# Shaping a minibinder against endonuclease III

Our target is endonuclease III, a DNA repair enzyme, from a bacterium of the PVC group.

Here is the target sequence: MFPVAECALHHESAFQLLVATILSAQCTDERVNMATPELFQKYPDAATLAESRQEDVEAIVKPLGFFRNKASNIRAMAASLVERFEGNVPQCLDDLVTLPGVGRKTASVVLGTWFGIPSGVVVDTHVRRISNLLGLTTSQNPEIIERDLMQLLPKKDWINFSHRIIHHGRRTCIARRPRCTDCDLLPMCPRVGLPPIHE

And here is our starting design, an 87-residue minibinder: PDDELLALMFEIFAMFMKKFLRKRAKKRDSKDTNKSTVVEEMKKYFKNFAKNFSKWAKKNGIDDDFIREFMEFFFDFFEEAAAEAAV

Here is the predicted structure of the unmutated complex.
């Protein structure tokens, strides 16, 4: 339980969060936050950072360690945003991971924290049980279940779906004995693997 | 039923339709009549869902105007999705 929305990195935009997250590699959030006020004052958006001089950016991020590579990455990332996305931070994982210096972890932070889009569907015991009962998956492996559910749900619904299923599992679709006769999902539920109700 | 339960029902229904469409799309490559067959299979599925949903909604006191709007929305969604699955 580490919500992506609790981010210690200071930011006022998706772009600032993306830059700060790249800079946070092998560095504390506190140290990044000490450097980013000056950086964002000079380079508030992708266009201005893309036009920066490497040496000027290096001087600002020097206290962070690995600063030459970090400076190069954020400048290249900004240039890519200008060239490919009209200076905007894309809202999907596949586009984000194509940016220089942006891996899946960085992309997941930006999507979750700024856009409210999780990188996956949370699969606990309730989600695992109920998604199988509903026939949405045939696996017991949480990673496979997550993939199966992600293919069926729009990204904006991933968090809420998990919460709704967990709540339903606690009140109605109970692990020991699902309360199917009292379940409002019964008309649409295939009840995979459960005995007939009348027996 | 509260709004959270209704949202869950809509999510699950949409997931079933997407799963069905993907399954029929993969099968389409093997036959010329796949488009017509897909539409007929989807019509059966939607008809059964609509019957069960309408029965459930009336039992739970959901007003007829909401039921009608919901069915019209999903009928339009169904027709558009069926056309896209065929191509």
């Amino acid at each position: 339980m580490f919500p992506v929305a609790e981010c210690a990195l200071h930011h006022e935009s998706a772009f600032q969060l993306l830059v700060a997250t790249i800079l946070s590699a092998q560095c504390t959030d506190e140290r990044v936050n000490m450097a980013t006020p000056e950086l964002f004052q000079k380079y508030p958006d992708a266009a201005t950072l893309a036009e920066s001089r490497q040496e000027d950016v290096e001087a600002i991020v020097k206290p962070l360690g690995f600063f030459r590579n970090k400076a190069s990455n954020i400048r290249a990332m900004a240039a890519s945003l200008v060239e490919r996305f009209e200076g905007n931070v894309p809202q999907c994982l596949d586009d984000l991971v194509t940016l220089p210096g942006v891996g899946r972890k960085t992309a997941s932070v930006v999507l979750g924290t700024w856009f409210g889009i999780p990188s996956g569907v949370v699969v606990d015991t309730h989600v695992r049980r109920i998604s199988n009962l509903l026939g949405l998956t045939t696996s017991q492996n949480p990673e496979i279940i997550e993939r199966d559910l992600m293919q069926l749900l729009p990204k904006k619904d991933w968090i809420n779906f998990s919460h709704r299923i967990i709540h339903h599992g606690r009140r109605t679709c109970i692990a020991r004995r699902p309360r199917c006769t009292d379940c409002d999902l019964l008309p649409m539920c295939p009840r995979v693997g459960l005995p007939p109700i009348h027996e | 039923p509260d709004d959270e339960l209704l949202a869950l029902m809509f999510e699950i229904f949409a997931m079933f339709m997407k799963k069905f469409l993907r399954k029929r799309a993969k099968k389409r490559d093997s036959k010329d009549t796949n488009k017509s067959t897909v539409v007929e299979e989807m019509k059966k599925y939607f008809k059964n869902f609509a019957k069960n949903f309408s029965k459930w909604a009336k039992k739970n006191g959901i007003d007829d105007d909401f039921i009608r709007e919901f069915m019209e929305f999903f009928f339009d969604f169904f027709e558009e999705a069926a056309a896209e699955a065929a191509v």

The site spans helices and loops of the target. It offers hydrophobic side chains such as Leu152, Phe161, Pro187 and Met188, with charged ones such as Asp157 and Arg164 alongside. All structures and binding effects here are a model's predictions, not measurements.

The starting design has no reliable predicted placement on the target. We compare each variant with the current lead, the best design so far. Mutations are always in the binder.

## Helix 1 and the surface around the target's Leu152

We begin with Ala14 to Thr and Lys19 to His, both in helix 1. Given these mutations, the binder is predicted to bind better. Thr14 makes no consistent contact and His19 only grazes the target's Leu152, so the contacts explain little, and we cannot divide the credit. This variant becomes the current lead.

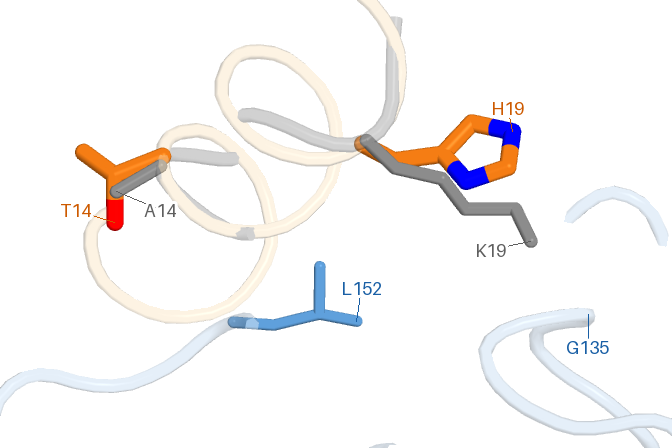
Lys19 to His and Ala14 to Thr near the target's Gly135 and Leu152, with old side chains gray, new ones orange and target residues blue. In every panel, a dashed line is a polar contact in that particular model; a bond that most other predictions lack is treated as absent in the text.

Introduced into the binder, Lys18 to Arg leaves predicted affinity about the same. Lysine already rests against the target's Leu152. Arginine keeps that contact, hydrogen-bonds to the Leu152 backbone and reaches Pro154, without evident benefit. We keep lysine.

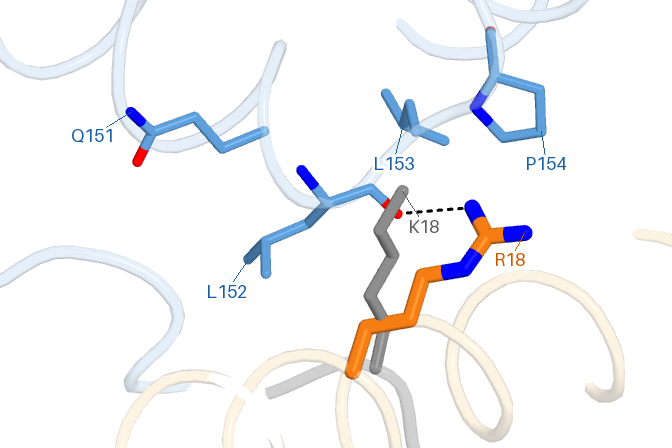
Lys18 to Arg beside the target's Gln151, Leu152, Leu153 and Pro154.

The Phe16 to Gln variant is predicted to bind far better. Phenylalanine lies against the target's Leu136 and Pro190, whereas glutamine hydrogen-bonds to the backbone of Leu134 and Met188. The binder's His19 also settles against Leu152 and bonds to the Gly135 backbone. Presumably an amide satisfies backbone groups that a phenyl ring cannot. We carry Gln16 forward.

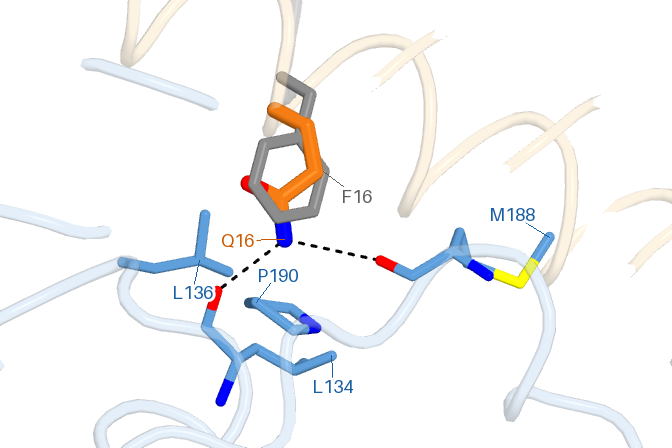
Phe16 to Gln among the target's Leu134, Leu136, Met188 and Pro190.

If the binder is given Met15 to Trp and Arg22 to Gln, it is expected to bind worse. Met15 nestles among the target's Leu136, Leu152, Leu153 and Phe161; tryptophan trades Leu136 for the charged Asp157. Gln22 loses arginine's hydrogen bond to the target's Gln151, and the binder's Glu4 loses its salt bridge to Arg164. The bulky ring may displace the helix, though either mutation could be responsible. The lead stands.

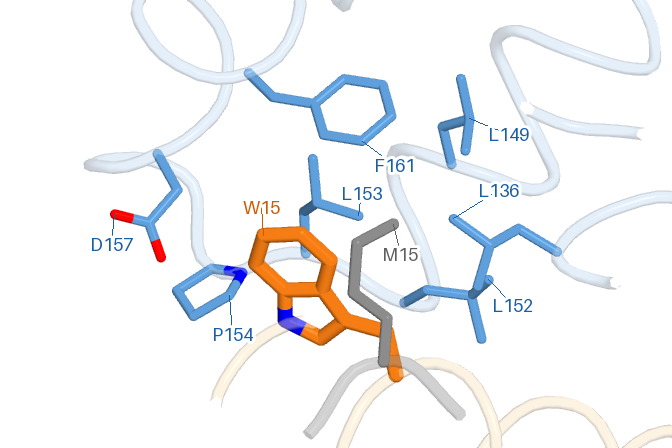
Met15 to Trp with the target's Leu136, Leu152, Leu153, Asp157 and Phe161.

Introduced together, Met15 to Val and, in helix 2, Tyr45 to Phe sharply lower predicted affinity. The shorter valine no longer reaches the target's Phe161. Phe45 still touches Met188, but lacks the hydroxyl that bonds to its backbone. Either loss could matter, and we keep neither mutation.

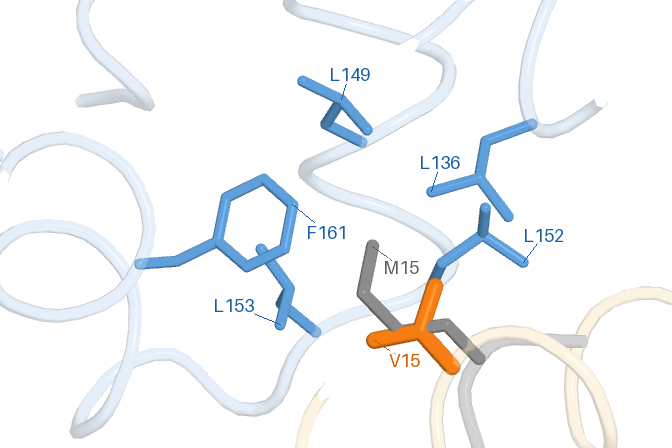
Met15 to Val with the target's Leu136, Leu152, Leu153 and Phe161.

## Around the target's Pro187 and Met188

The Met9 to Ile variant, in helix 1, is expected to bind far worse. Both side chains touch the target's Met188, but over in helix 2, Lys59 loses its hydrogen bond to the target's Thr181 backbone. Perhaps a branched side chain fits less easily than flexible methionine, though the contacts hardly explain so large an effect. Methionine stays.

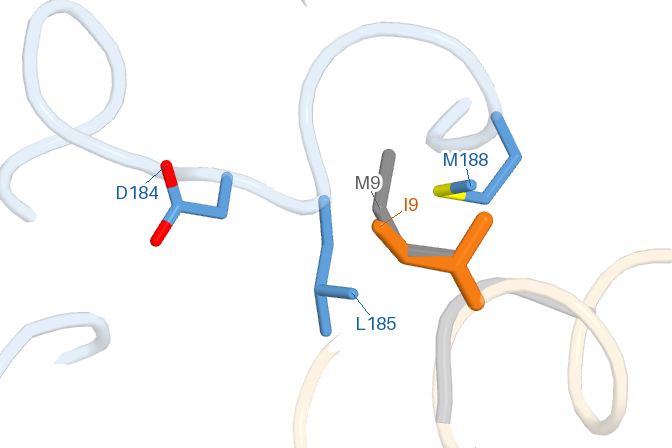
Met9 to Ile near the target's Asp184, Leu185 and Met188.

Give the binder Ala7 to Glu in helix 1 and Phe49 to Val in helix 2, and it is predicted to bind far worse. Glu7 gains a salt bridge to the target's Arg164. But where Phe49 covers both Pro187 and Met188, valine reaches only Met188. The binder's Tyr45 also lets go of Met188, and Trp56 loses its hydrogen bond to Asp184. Helix 2 may be loosening, and we discard the pair.

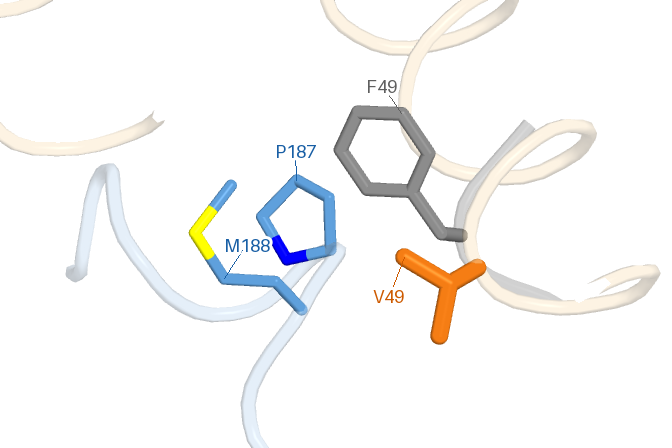
Phe49 to Val beside the target's Pro187 and Met188.

Introduced into helix 2, Tyr45 to Lys and Phe49 to Tyr greatly reduce predicted affinity. Lys45 has no lasting contact to replace tyrosine's hold on the target's Met188, and Tyr49, although aromatic, misses Pro187. The binder's Trp56 and Lys59 lose their hydrogen bonds too. Both mutations add polarity at a hydrophobic patch, a plausible cause. We keep the lead.

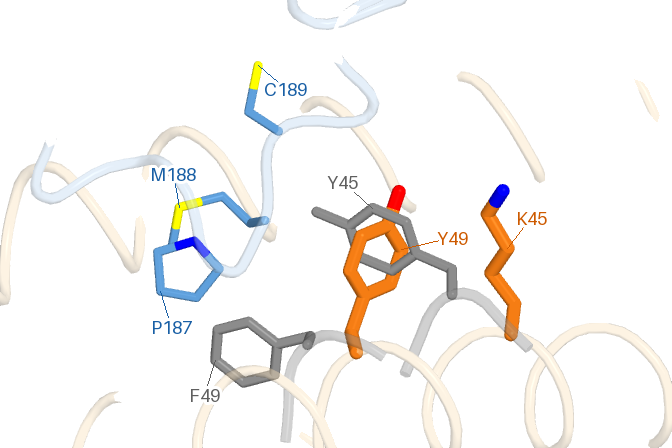
Phe49 to Tyr and Tyr45 to Lys with the target's Pro187, Met188 and Cys189.

The Phe53 to Lys variant, also in helix 2, is predicted to bind far worse. Phe53 only brushes the target's Pro187, yet with lysine the binder has no reliable placement at all. The ring may support the binder's own fold, or a charge may be unwelcome here. Phe53 stays.

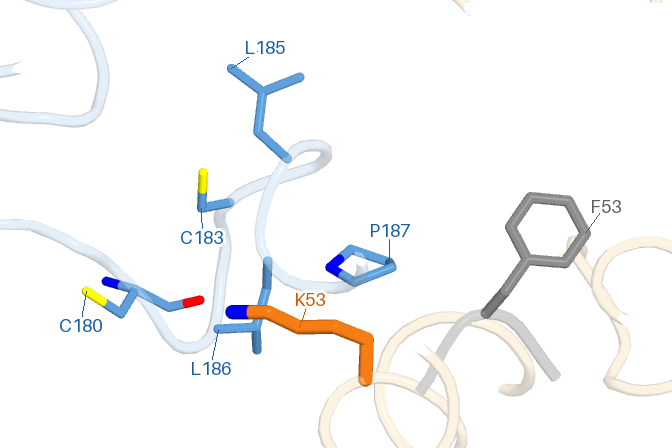
Phe53 to Lys, with the variant laid onto the earlier design's pose, near the target's Leu185, Leu186 and Pro187.

## Helix 1 from the target's Arg164 to Met188

With Glu11 to Gln and Lys18 to Arg, the binder is expected to bind better. Glu11 forms a salt bridge with the target's Arg164, but also sits close to Asp157, another negative charge. Neutral glutamine removes that repulsion and hydrogen-bonds to Asn160 and Arg164, while the binder's Leu8 gains contact with Phe161 and Ile165. Arg18 again bonds to the Leu152 backbone. Since it made little difference alone in an earlier lead, Gln11 is the likelier contributor. Both enter the current lead.

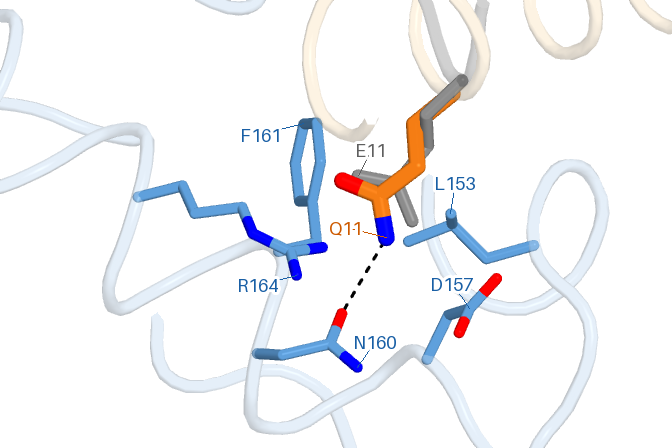
Glu11 to Gln with the target's Asp157, Asn160, Phe161 and Arg164.

Introduced together, Ile12 to Val in helix 1 and Asn48 to Ile in helix 2 make predicted affinity much weaker. Ile12 touches the target's Leu134, Leu185 and Met188; the smaller valine misses Leu185. Position 48 has no persistent target contact either way, yet the binder's nearby Tyr45 loses Met188. This variant alone cannot tell us which mutation is responsible, and we drop both.

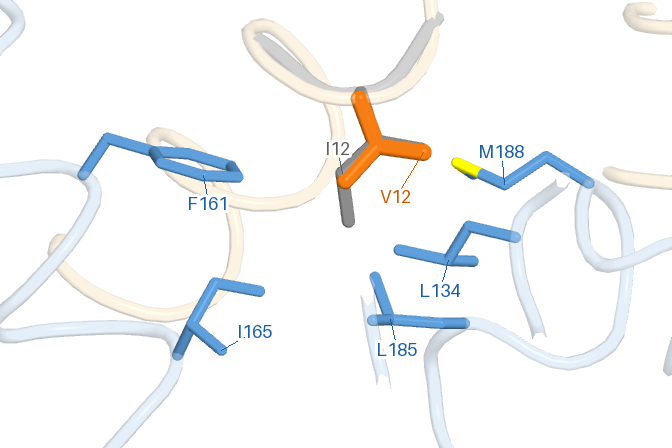
Ile12 to Val among the target's Leu134, Leu185 and Met188.

The variant with Met9 to Leu and Arg18 to Asp is expected to bind far worse. Leu9 keeps the target's Met188 and adds Leu185, while Asp18 cannot donate arginine's hydrogen bond to the Leu152 backbone. The binder's Leu8 slips off Phe161 and Ile165, and Gln11 trades Asn160 for Asp157. Either mutation may be shifting helix 1. The lead is unchanged.

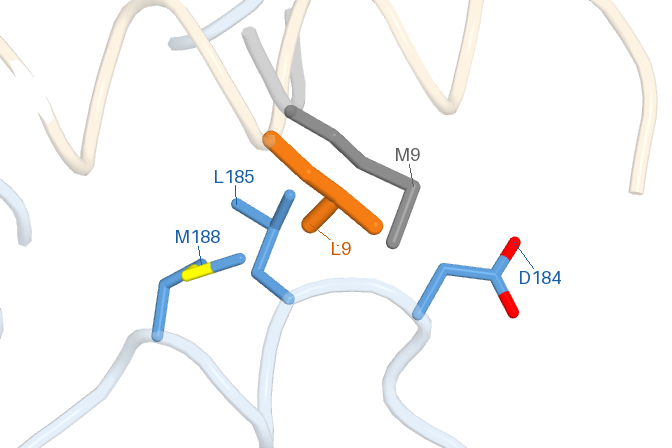
Met9 to Leu near the target's Asp184, Leu185 and Met188.

If we give the current lead Met9 to Ile, it is predicted to bind worse. Isoleucine again touches the target's Met188, and again the losses appear in helix 2: Tyr45 no longer rests on Met188, nor Phe49 and Trp56 on Pro187. Methionine may help seat that helix, so we retain it.

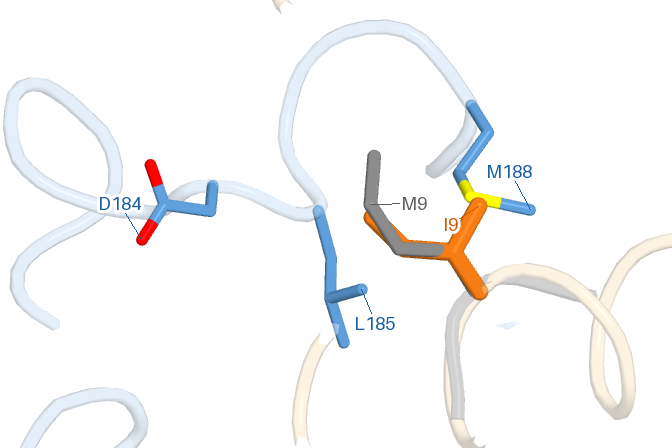
Met9 to Ile in the newer lead, with the target's Asp184, Leu185 and Met188.

## Along the flanks of the two helices

Introduced into helix 2, Asn52 to Asp roughly conserves predicted affinity. These similarly shaped side chains both lean on the target's Pro187, suggesting that the charge matters little here. We stay with asparagine.

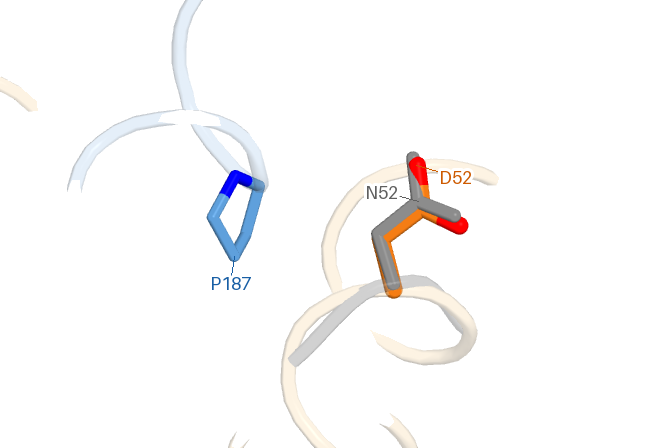
Asn52 to Asp beside the target's Pro187.

The variant with Glu4 to Gln in helix 1 and Phe49 to Ile is predicted to bind far worse. Gln4 exchanges the salt bridge to the target's Arg164 for a hydrogen bond. Ile49 misses Pro187, and the binder's Tyr45 loses Met188. Valine, tyrosine and isoleucine in place of Phe49 all give up Pro187, which is suggestive, but each comes with another mutation. We take neither change.

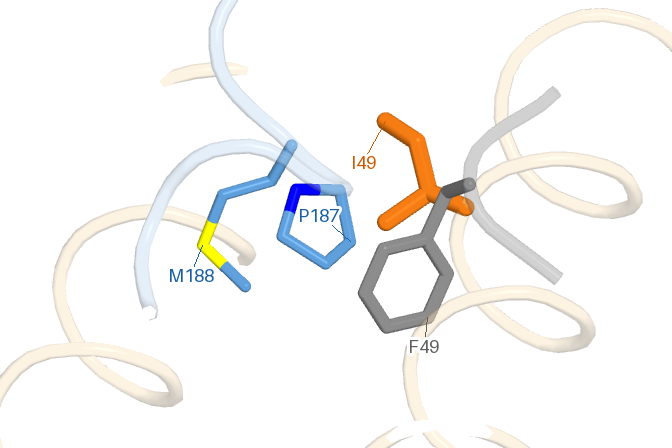
Phe49 to Ile beside the target's Pro187 and Met188.

Given Glu4 to Asp, the binder is expected to bind about as well as before. The shorter acid still forms the salt bridge to the target's Arg164, so length seems negotiable. Glutamate stays.

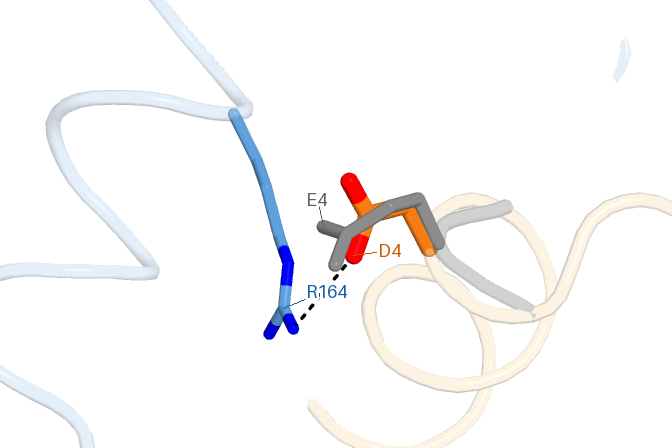
Glu4 to Asp facing the target's Arg164.

Introduced into helix 1, Ile12 to Val and Arg22 to Lys leave predicted affinity essentially unchanged. This time valine keeps the target's Leu134, Leu185 and Met188, and lysine preserves the hydrogen bond to Gln151, although the binder's His19 loses its bond to Gly135. Valine can apparently be tolerated, which casts suspicion on Asn48 to Ile in the earlier pairing. The lead stands.

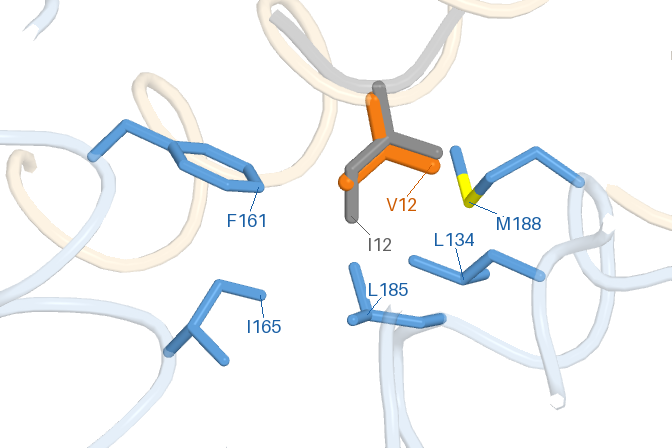
Ile12 to Val, here paired with Arg22 to Lys, among the target's Leu134, Leu185 and Met188.

## The whole interface

The best design overall carries Glu11 to Gln, Ala14 to Thr, Phe16 to Gln, Lys18 to Arg and Lys19 to His. It has a confidently modelled interface and is predicted to bind far better than the start.

Here is its sequence: PDDELLALMFQIFTMQMRHFLRKRAKKRDSKDTNKSTVVEEMKKYFKNFAKNFSKWAKKNGIDDDFIREFMEFFFDFFEEAAAEAAV

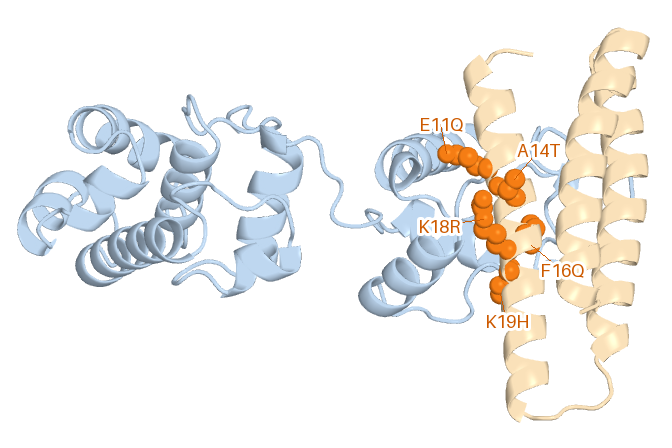
The final complex, with the target pale blue, the binder pale orange and side chains that differ from the start as orange spheres.

So what does this target want? On the binder's helix 1, the predictions favor a hydrophobic stripe of Leu8, Met9, Ile12 and Met15, covering the target from Leu152 and Phe161 to Met188. Beside it they favor neutral hydrogen-bonding side chains: Gln16 against the target's backbone, and Gln11 where opposite charges lie close together. An acid at position 4 pairs with the target's Arg164, and basic residues at 18 and 22 meet Leu152 and Gln151, with some freedom in the choice.

On helix 2, the predictions favor aromatics: Tyr45, Phe49 and Trp56 around the target's Pro187 and Met188, with Phe53 close by. They argue against phenylalanine at 16, isoleucine at 9 and lysine at 53. Less certainly, since the mutations come in pairs, they discourage an acid at 11 or 18, resizing Met15, and replacing Tyr45 or Phe49.